# Substitutions in a minibinder against a DUF6894 family protein

The target is a DUF6894 family protein from Lichenihabitans sp. Uapishka_5.

Target sequence: MPFLFIHLRDSEYCARDEGAEFDTPEAALAFGVKGAVALASEEIGKGHQGTAIVVNIEQEDGTRLLTSAVAVSVSPLMAVESYDIILQ

Starting minibinder: SRSRPALIDRLVERFGGYSPKIRAALEGSQSAEELRQALDELAKNSPNDPVIRMNVAMIRQALDEDQ

Co-folded model of the target and the binder:
């Protein structure tokens, strides 16, 4: 099982974890994306309109194997009409 | 109700390998409430570390899901 590192970058900061064994680089990305979603949810819950987090899966030497981004935003919808939003 | 150490032991297995600071918070806590306080302090003291903030967020979710 490869030993891989999760590197995160938001609008101001970045950091890399201490690494872990994953079945595949894709499994590491799925874990990092899940973590980025959790982090984004907390930022939105503080009343922010949106956040974006870049997730990179790296080898120890910094070689980037996979990358993805998680972007979450909340847009107000106008409640002018009394109908189900899924009809739009 | 479970007072804590088994839950925290499971969290150490799941999250303790990613950061020494996260591992220290988990291993230093004797209850879910104490862990939440430690995570709050860690996140507050590490605003420039998105990995710390991510792990804190994931552990908080795991605590909430423990119903």
């Amino acid at each position: 099982m490869p030993f891989l590192f999760i590197h995160l970058r938001d609008s101001e900061y970045c950091a890399r974890d201490e690494g872990a064994e994953f079945d595949t680089p894709e499994a590491a990305l799925a874990f990092g994306v899940k973590g980025a979603v959790a982090l984004a949810s907390e930022e939105i819950g503080k009343g922010h309109q949106g956040t974006a987090i870049v997730v990179n899966i790296e080898q120890e030497d910094g070689t980037r194997l996979l990358t993805s981004a998680v972007a979450v935003s909340v847009s107000p919808l106008m409640a002018v009409e009394s109908y189900d939003i899924i009809l739009q | 109700s479970r007072s804590r150490p088994a839950l925290i032991d499971r969290l150490v297995e799941r999250f303790g390998g990613y950061s020494p600071k996260i591992r220290a918070a988990l291993e230093g806590s004797q209850s879910a409430e104490e862990l939440r306080q430690a995570l709050d302090e860690l996140a507050k003291n590490s605003p420039n570390d998105p990995v710390i903030r991510m792990n804190v967020a994931m552990i908080r979710q795991a605590l909430d899901e423990d119903q």

All structures and outcomes here come from computation, not from experiment.

## 1. Position 60

Changing binder Arg60 to Pro weakens predicted binding relative to the starting design, our initial reference. Arg60 forms a salt bridge with target Glu42, whereas the mutant cannot be placed reliably. Proline removes the charge and probably distorts helix 4.

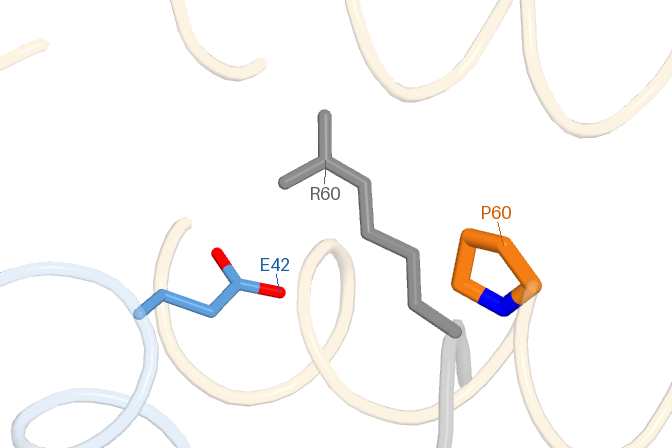
Arg60 to Pro overlaid on the reference pose near target Glu42, with the old side chain gray, the new orange and the target blue. These views use one predicted model apiece and draw its polar contacts as dashes; the text follows the consensus of the predictions, so the two can differ.

## 2. Positions 48 and 49

With Asn48 to Phe and Asp49 to Trp, computed binding goes down. In the reference, these loop residues rest against target Tyr13 and graze target Ala15, respectively. The mutant's position is uncertain; perhaps two aromatic rings crowd the loop.

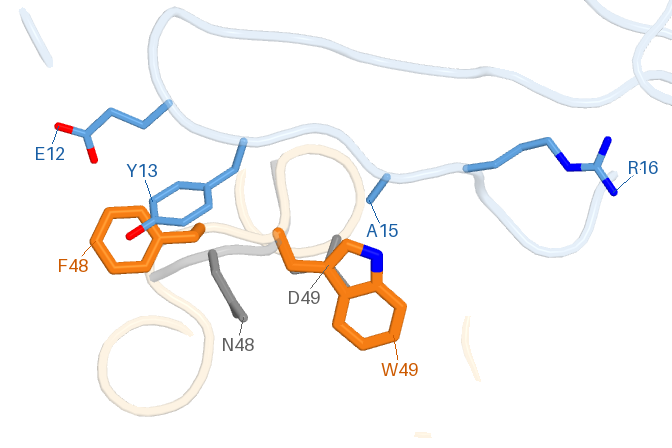
Asn48 to Phe and Asp49 to Trp overlaid on the reference pose, with target Tyr13 and Ala15.

## 3. Position 50

Pro50 to Leu, in helix 4, greatly improves the modelled interface and gives a new reference. Both residues contact target Leu8, Tyr13 and Cys14, but leucine trades target Ala15 for Arg9 and Asp10. Its longer, branched side chain probably covers this strand and loop surface better.

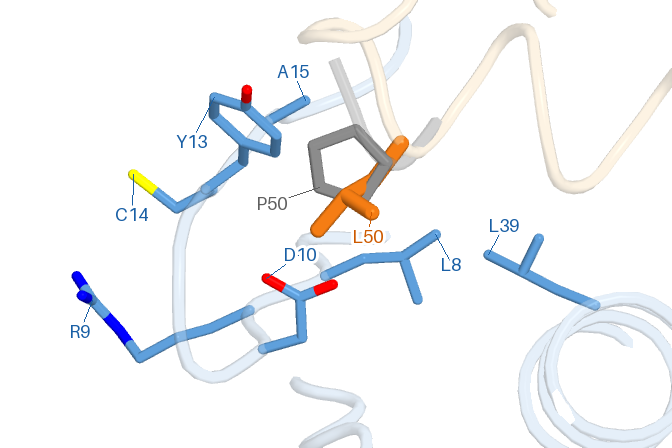
Pro50 to Leu among target Leu8, Arg9, Asp10 and Tyr13.

## 4. Positions 18, 53, 58 and 60

A mutant combining Tyr18 to Arg, Arg53 to Ile, Met58 to His and Arg60 to Lys is predicted to bind far more weakly. In the reference, Tyr18 and Met58 both pack around target Phe31, while Arg53 and Arg60 pair with target Glu43 and Glu42. The mutant has no dependable placement, and no single substitution can be blamed.

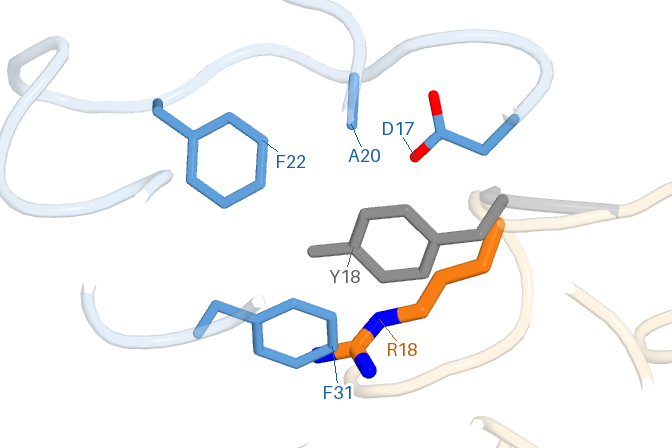
Tyr18 to Arg overlaid on the reference pose, with target Asp17, Ala20, Phe22 and Phe31.

## 5. Positions 7 and 54

Leu7 to Ile and Met54 to Ala strengthen the modelled interaction, and both are kept. Position 7 makes no lasting target contact either way. Position 54 stays against target Gly35 and exchanges target Leu8 for Leu39. A small side chain may let the two helices sit closer, though its effect is not isolated.

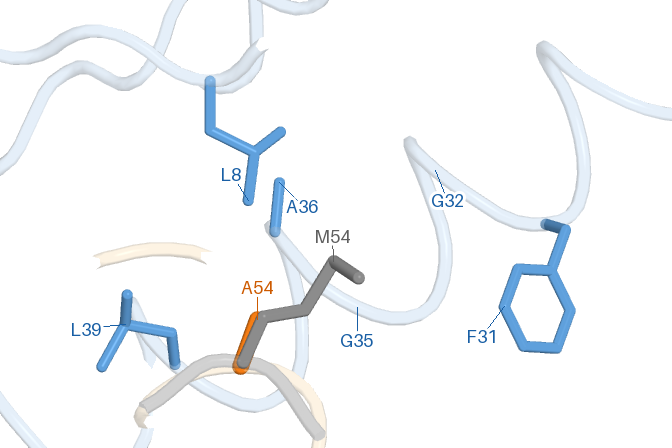
Met54 to Ala opposite target Leu8, Gly35 and Leu39.

## 6. Positions 14, 18, 48 and 51

After Arg14 to Glu, Tyr18 to Lys, Asn48 to Gly and Val51 to Gly, computed binding goes up, and all four enter the reference. Arg14 sat near the like-charged target Lys34; Glu14 forms a salt bridge with it. Lys18 still lies on target Ala20, Phe22 and Phe31, but loses a backbone hydrogen bond to target Glu18. The glycines give up packing around target Tyr13 and Ala15. The new charge pair may outweigh these losses.

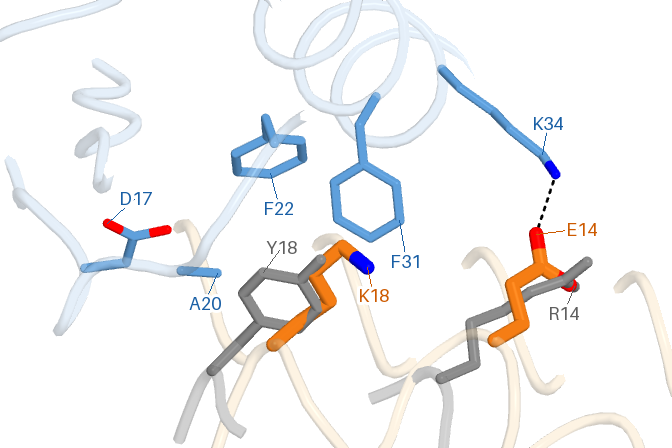
Tyr18 to Lys and Arg14 to Glu, with target Phe22, Phe31 and Lys34.

## 7. Positions 47 and 54

Pro47 to Ile with Ala54 to Arg makes predicted binding much weaker. Loop position 47 only brushes target Tyr13 in either form. Arg54 reaches target Leu8 and pairs with target Asp17, but binder Glu14 loses its salt bridge and Lys18 leaves target Phe22. The bulky arginine may displace helix 1.

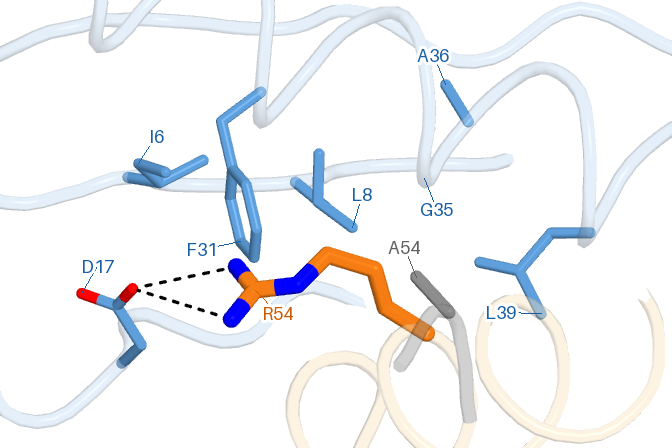
Ala54 to Arg, with target Leu8, Asp17 and Gly35.

## 8. Positions 17 and 20

The mutant with Gly17 to Asp and Pro20 to Ser is predicted to bind more tightly and becomes the reference. Position 17 remains marginal to the interface. Pro20 had no stable contact, whereas Ser20, in helix 2, hydrogen bonds to target Glu18 through both backbone and side chain. Proline has neither an amide hydrogen nor a hydroxyl, which plausibly explains the gain.

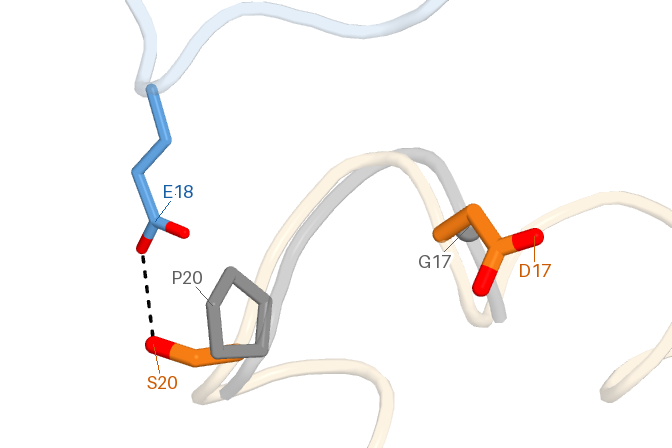
Gly17 to Asp and Pro20 to Ser beside target Glu18.

## 9. Positions 18 and 53

With Lys18 to His and Arg53 to Phe, the modelled interface deteriorates sharply. His18 keeps the same packing partners. Phe53 still touches target Leu39 but cannot form the salt bridge to target Glu43, the likelier cause of the decline.

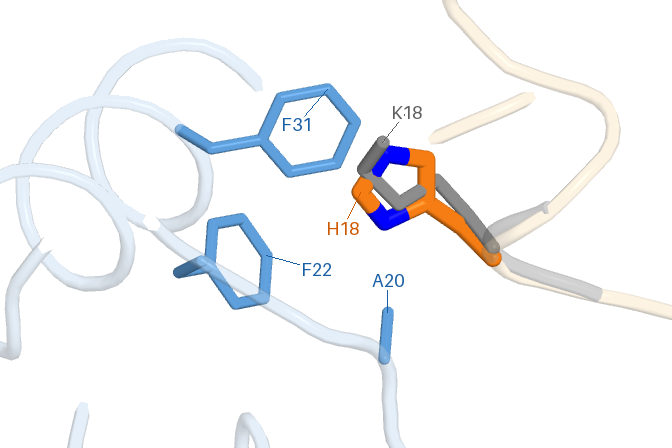
Lys18 to His against target Ala20, Phe22 and Phe31.

## 10. Positions 50 and 57

Leu50 to Glu and Ala57 to Leu send computed binding far down. Leu50 covered the patch around target Leu8, and Ala57 sat against target Ala38 and Glu42. No trustworthy arrangement emerges for the mutant. Charge near target Leu8 and Asp10, or bulk between the helices, could be responsible.

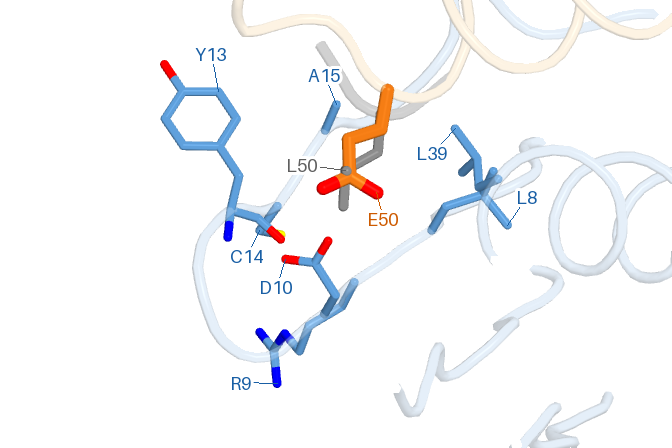
Leu50 to Glu, with target Leu8, Asp10 and Tyr13.

## 11. Position 50

Reverting Leu50 to Pro makes the modelled interaction much weaker. Packing shifts from target Arg9 and Asp10 to Cys14 and Ala15, and a salt bridge gained between binder Arg53 and target Asp10 does not compensate. This single substitution confirms the preference for leucine seen in mutant 3.

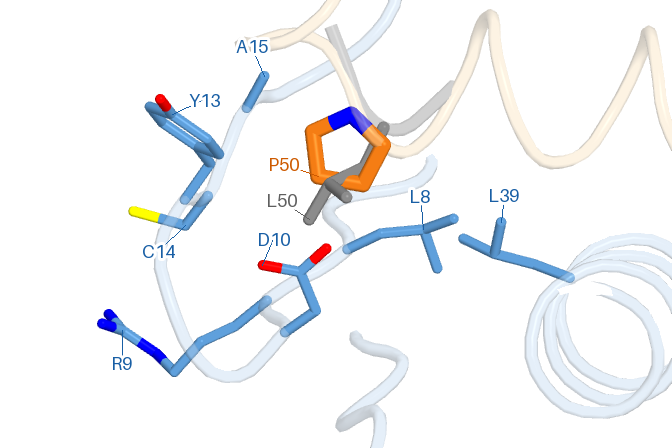
Leu50 to Pro, with target Leu8, Tyr13, Cys14 and Ala15.

## 12. Position 49

Asp49 to Glu leaves predicted binding essentially unchanged, so the reference keeps aspartate. Either acid only skims target Ala15 from the loop. Binder Pro47 gains contact with target Tyr13, to no evident benefit.

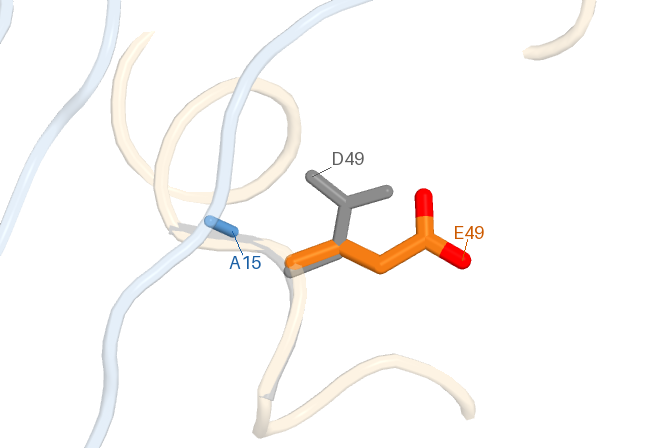
Asp49 to Glu near target Ala15.

## 13. Positions 20 and 54

Ser20 to Pro together with Ala54 to Asp lowers computed binding steeply. Both hydrogen bonds to target Glu18 vanish. Asp54 gains one to the backbone of target Ala36, but puts a charge beside the nonpolar target Leu8 and Leu39. Either substitution could be costly.

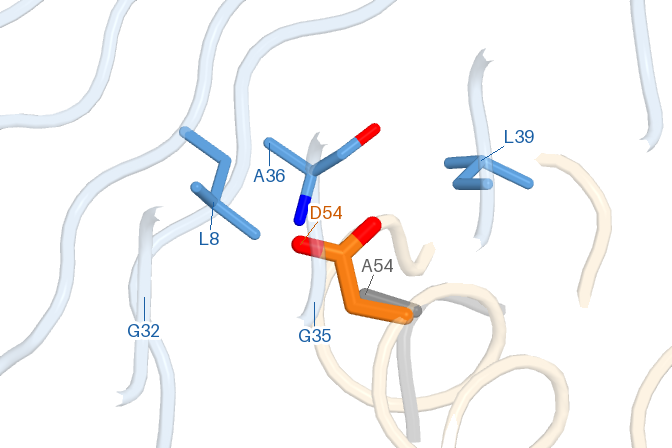
Ala54 to Asp among target Leu8, Gly35, Ala36 and Leu39.

## 14. Positions 18 and 54

Carrying Lys18 to Arg and Ala54 to Gly, this mutant is predicted to bind much more weakly. Arg18 gains a salt bridge to target Asp17 and leaves target Ala20. Gly54 hardly reaches target Gly35 and Leu39, both of which alanine contacts in the current reference. Losing the methyl group may leave a gap and loosen helix 4.

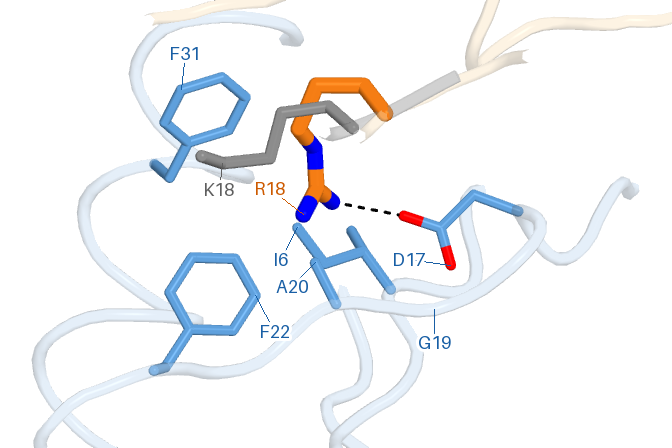
Lys18 to Arg, with target Asp17, Ala20, Phe22 and Phe31.

## 15. Positions 50 and 53

Under Leu50 to Phe and Arg53 to Pro, the modelled interface deteriorates severely. Phe50 leaves target Arg9 and Asp10 for target Ala15, Leu39 and Ile53. Binder Pro53 loses the salt bridge to target Glu43, scarcely meets target Leu39 and may disrupt its helix, so phenylalanine cannot be judged alone.

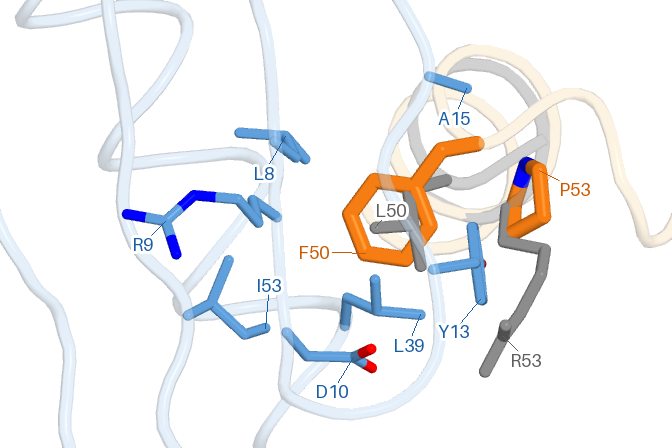
Leu50 to Phe and Arg53 to Pro, with target Leu8, Tyr13, Leu39 and Ile53.

## 16. Positions 15 and 57

Phe15 to Arg plus Ala57 to Met gives far weaker predicted binding. Position 15 still meets target Phe31, and position 57 target Ala38 and Glu42. However, nearby binder Glu14 and Arg60 both lose their salt bridges, suggesting that the substitutions disturb the surrounding fit.

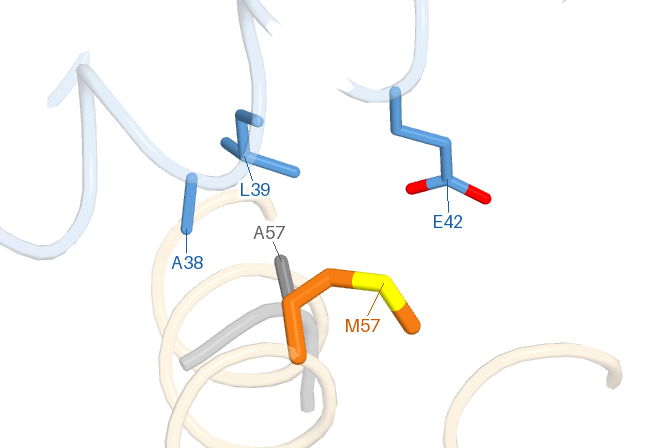
Ala57 to Met against target Ala38, Leu39 and Glu42.

## The resulting design

The best design is mutant 8, which accumulates the substitutions of mutants 3, 5, 6 and 8 and is predicted to bind far more tightly than the start.

Final sequence: SRSRPAIIDRLVEEFGDKSSKIRAALEGSQSAEELRQALDELAKNSPGDLGIRANVAMIRQALDEDQ

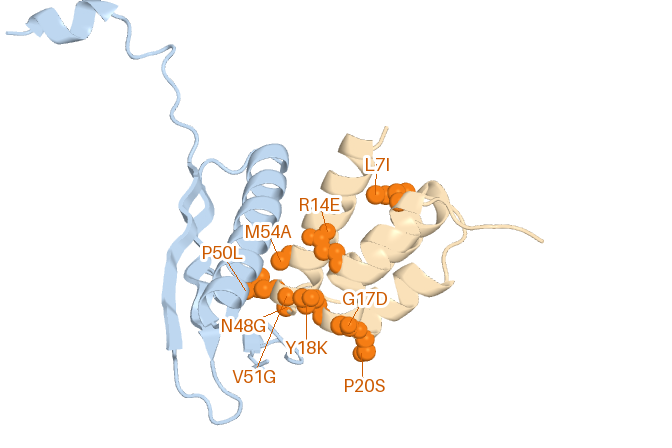
The final complex, with the target pale blue, the binder pale orange and substituted side chains as orange spheres.

In binder helix 4, the predictions favor leucine at 50 against target Leu8 and Tyr13, and arginine at 60 facing target Glu42. Only these preferences rest on single substitutions, both in comparison with proline. Combined mutants suggest arginine at 53 for target Glu43, alanines at 54 and 57 against the target helix, and methionine at 58 beside target Phe31.

In helices 1 and 2, the favored pattern is an acid at 14 for target Lys34, phenylalanine at 15 and lysine's long carbon chain at 18 around target Phe31, and a hydrogen bond donor at 20 for target Glu18.

The predictions argue against proline at 50 or 60 and, more tentatively, against proline at 20, an uncharged residue at 53, charge or glycine at 54, and bulk at 57. A new salt bridge is no guarantee of stronger predicted binding when existing contacts are lost along with it.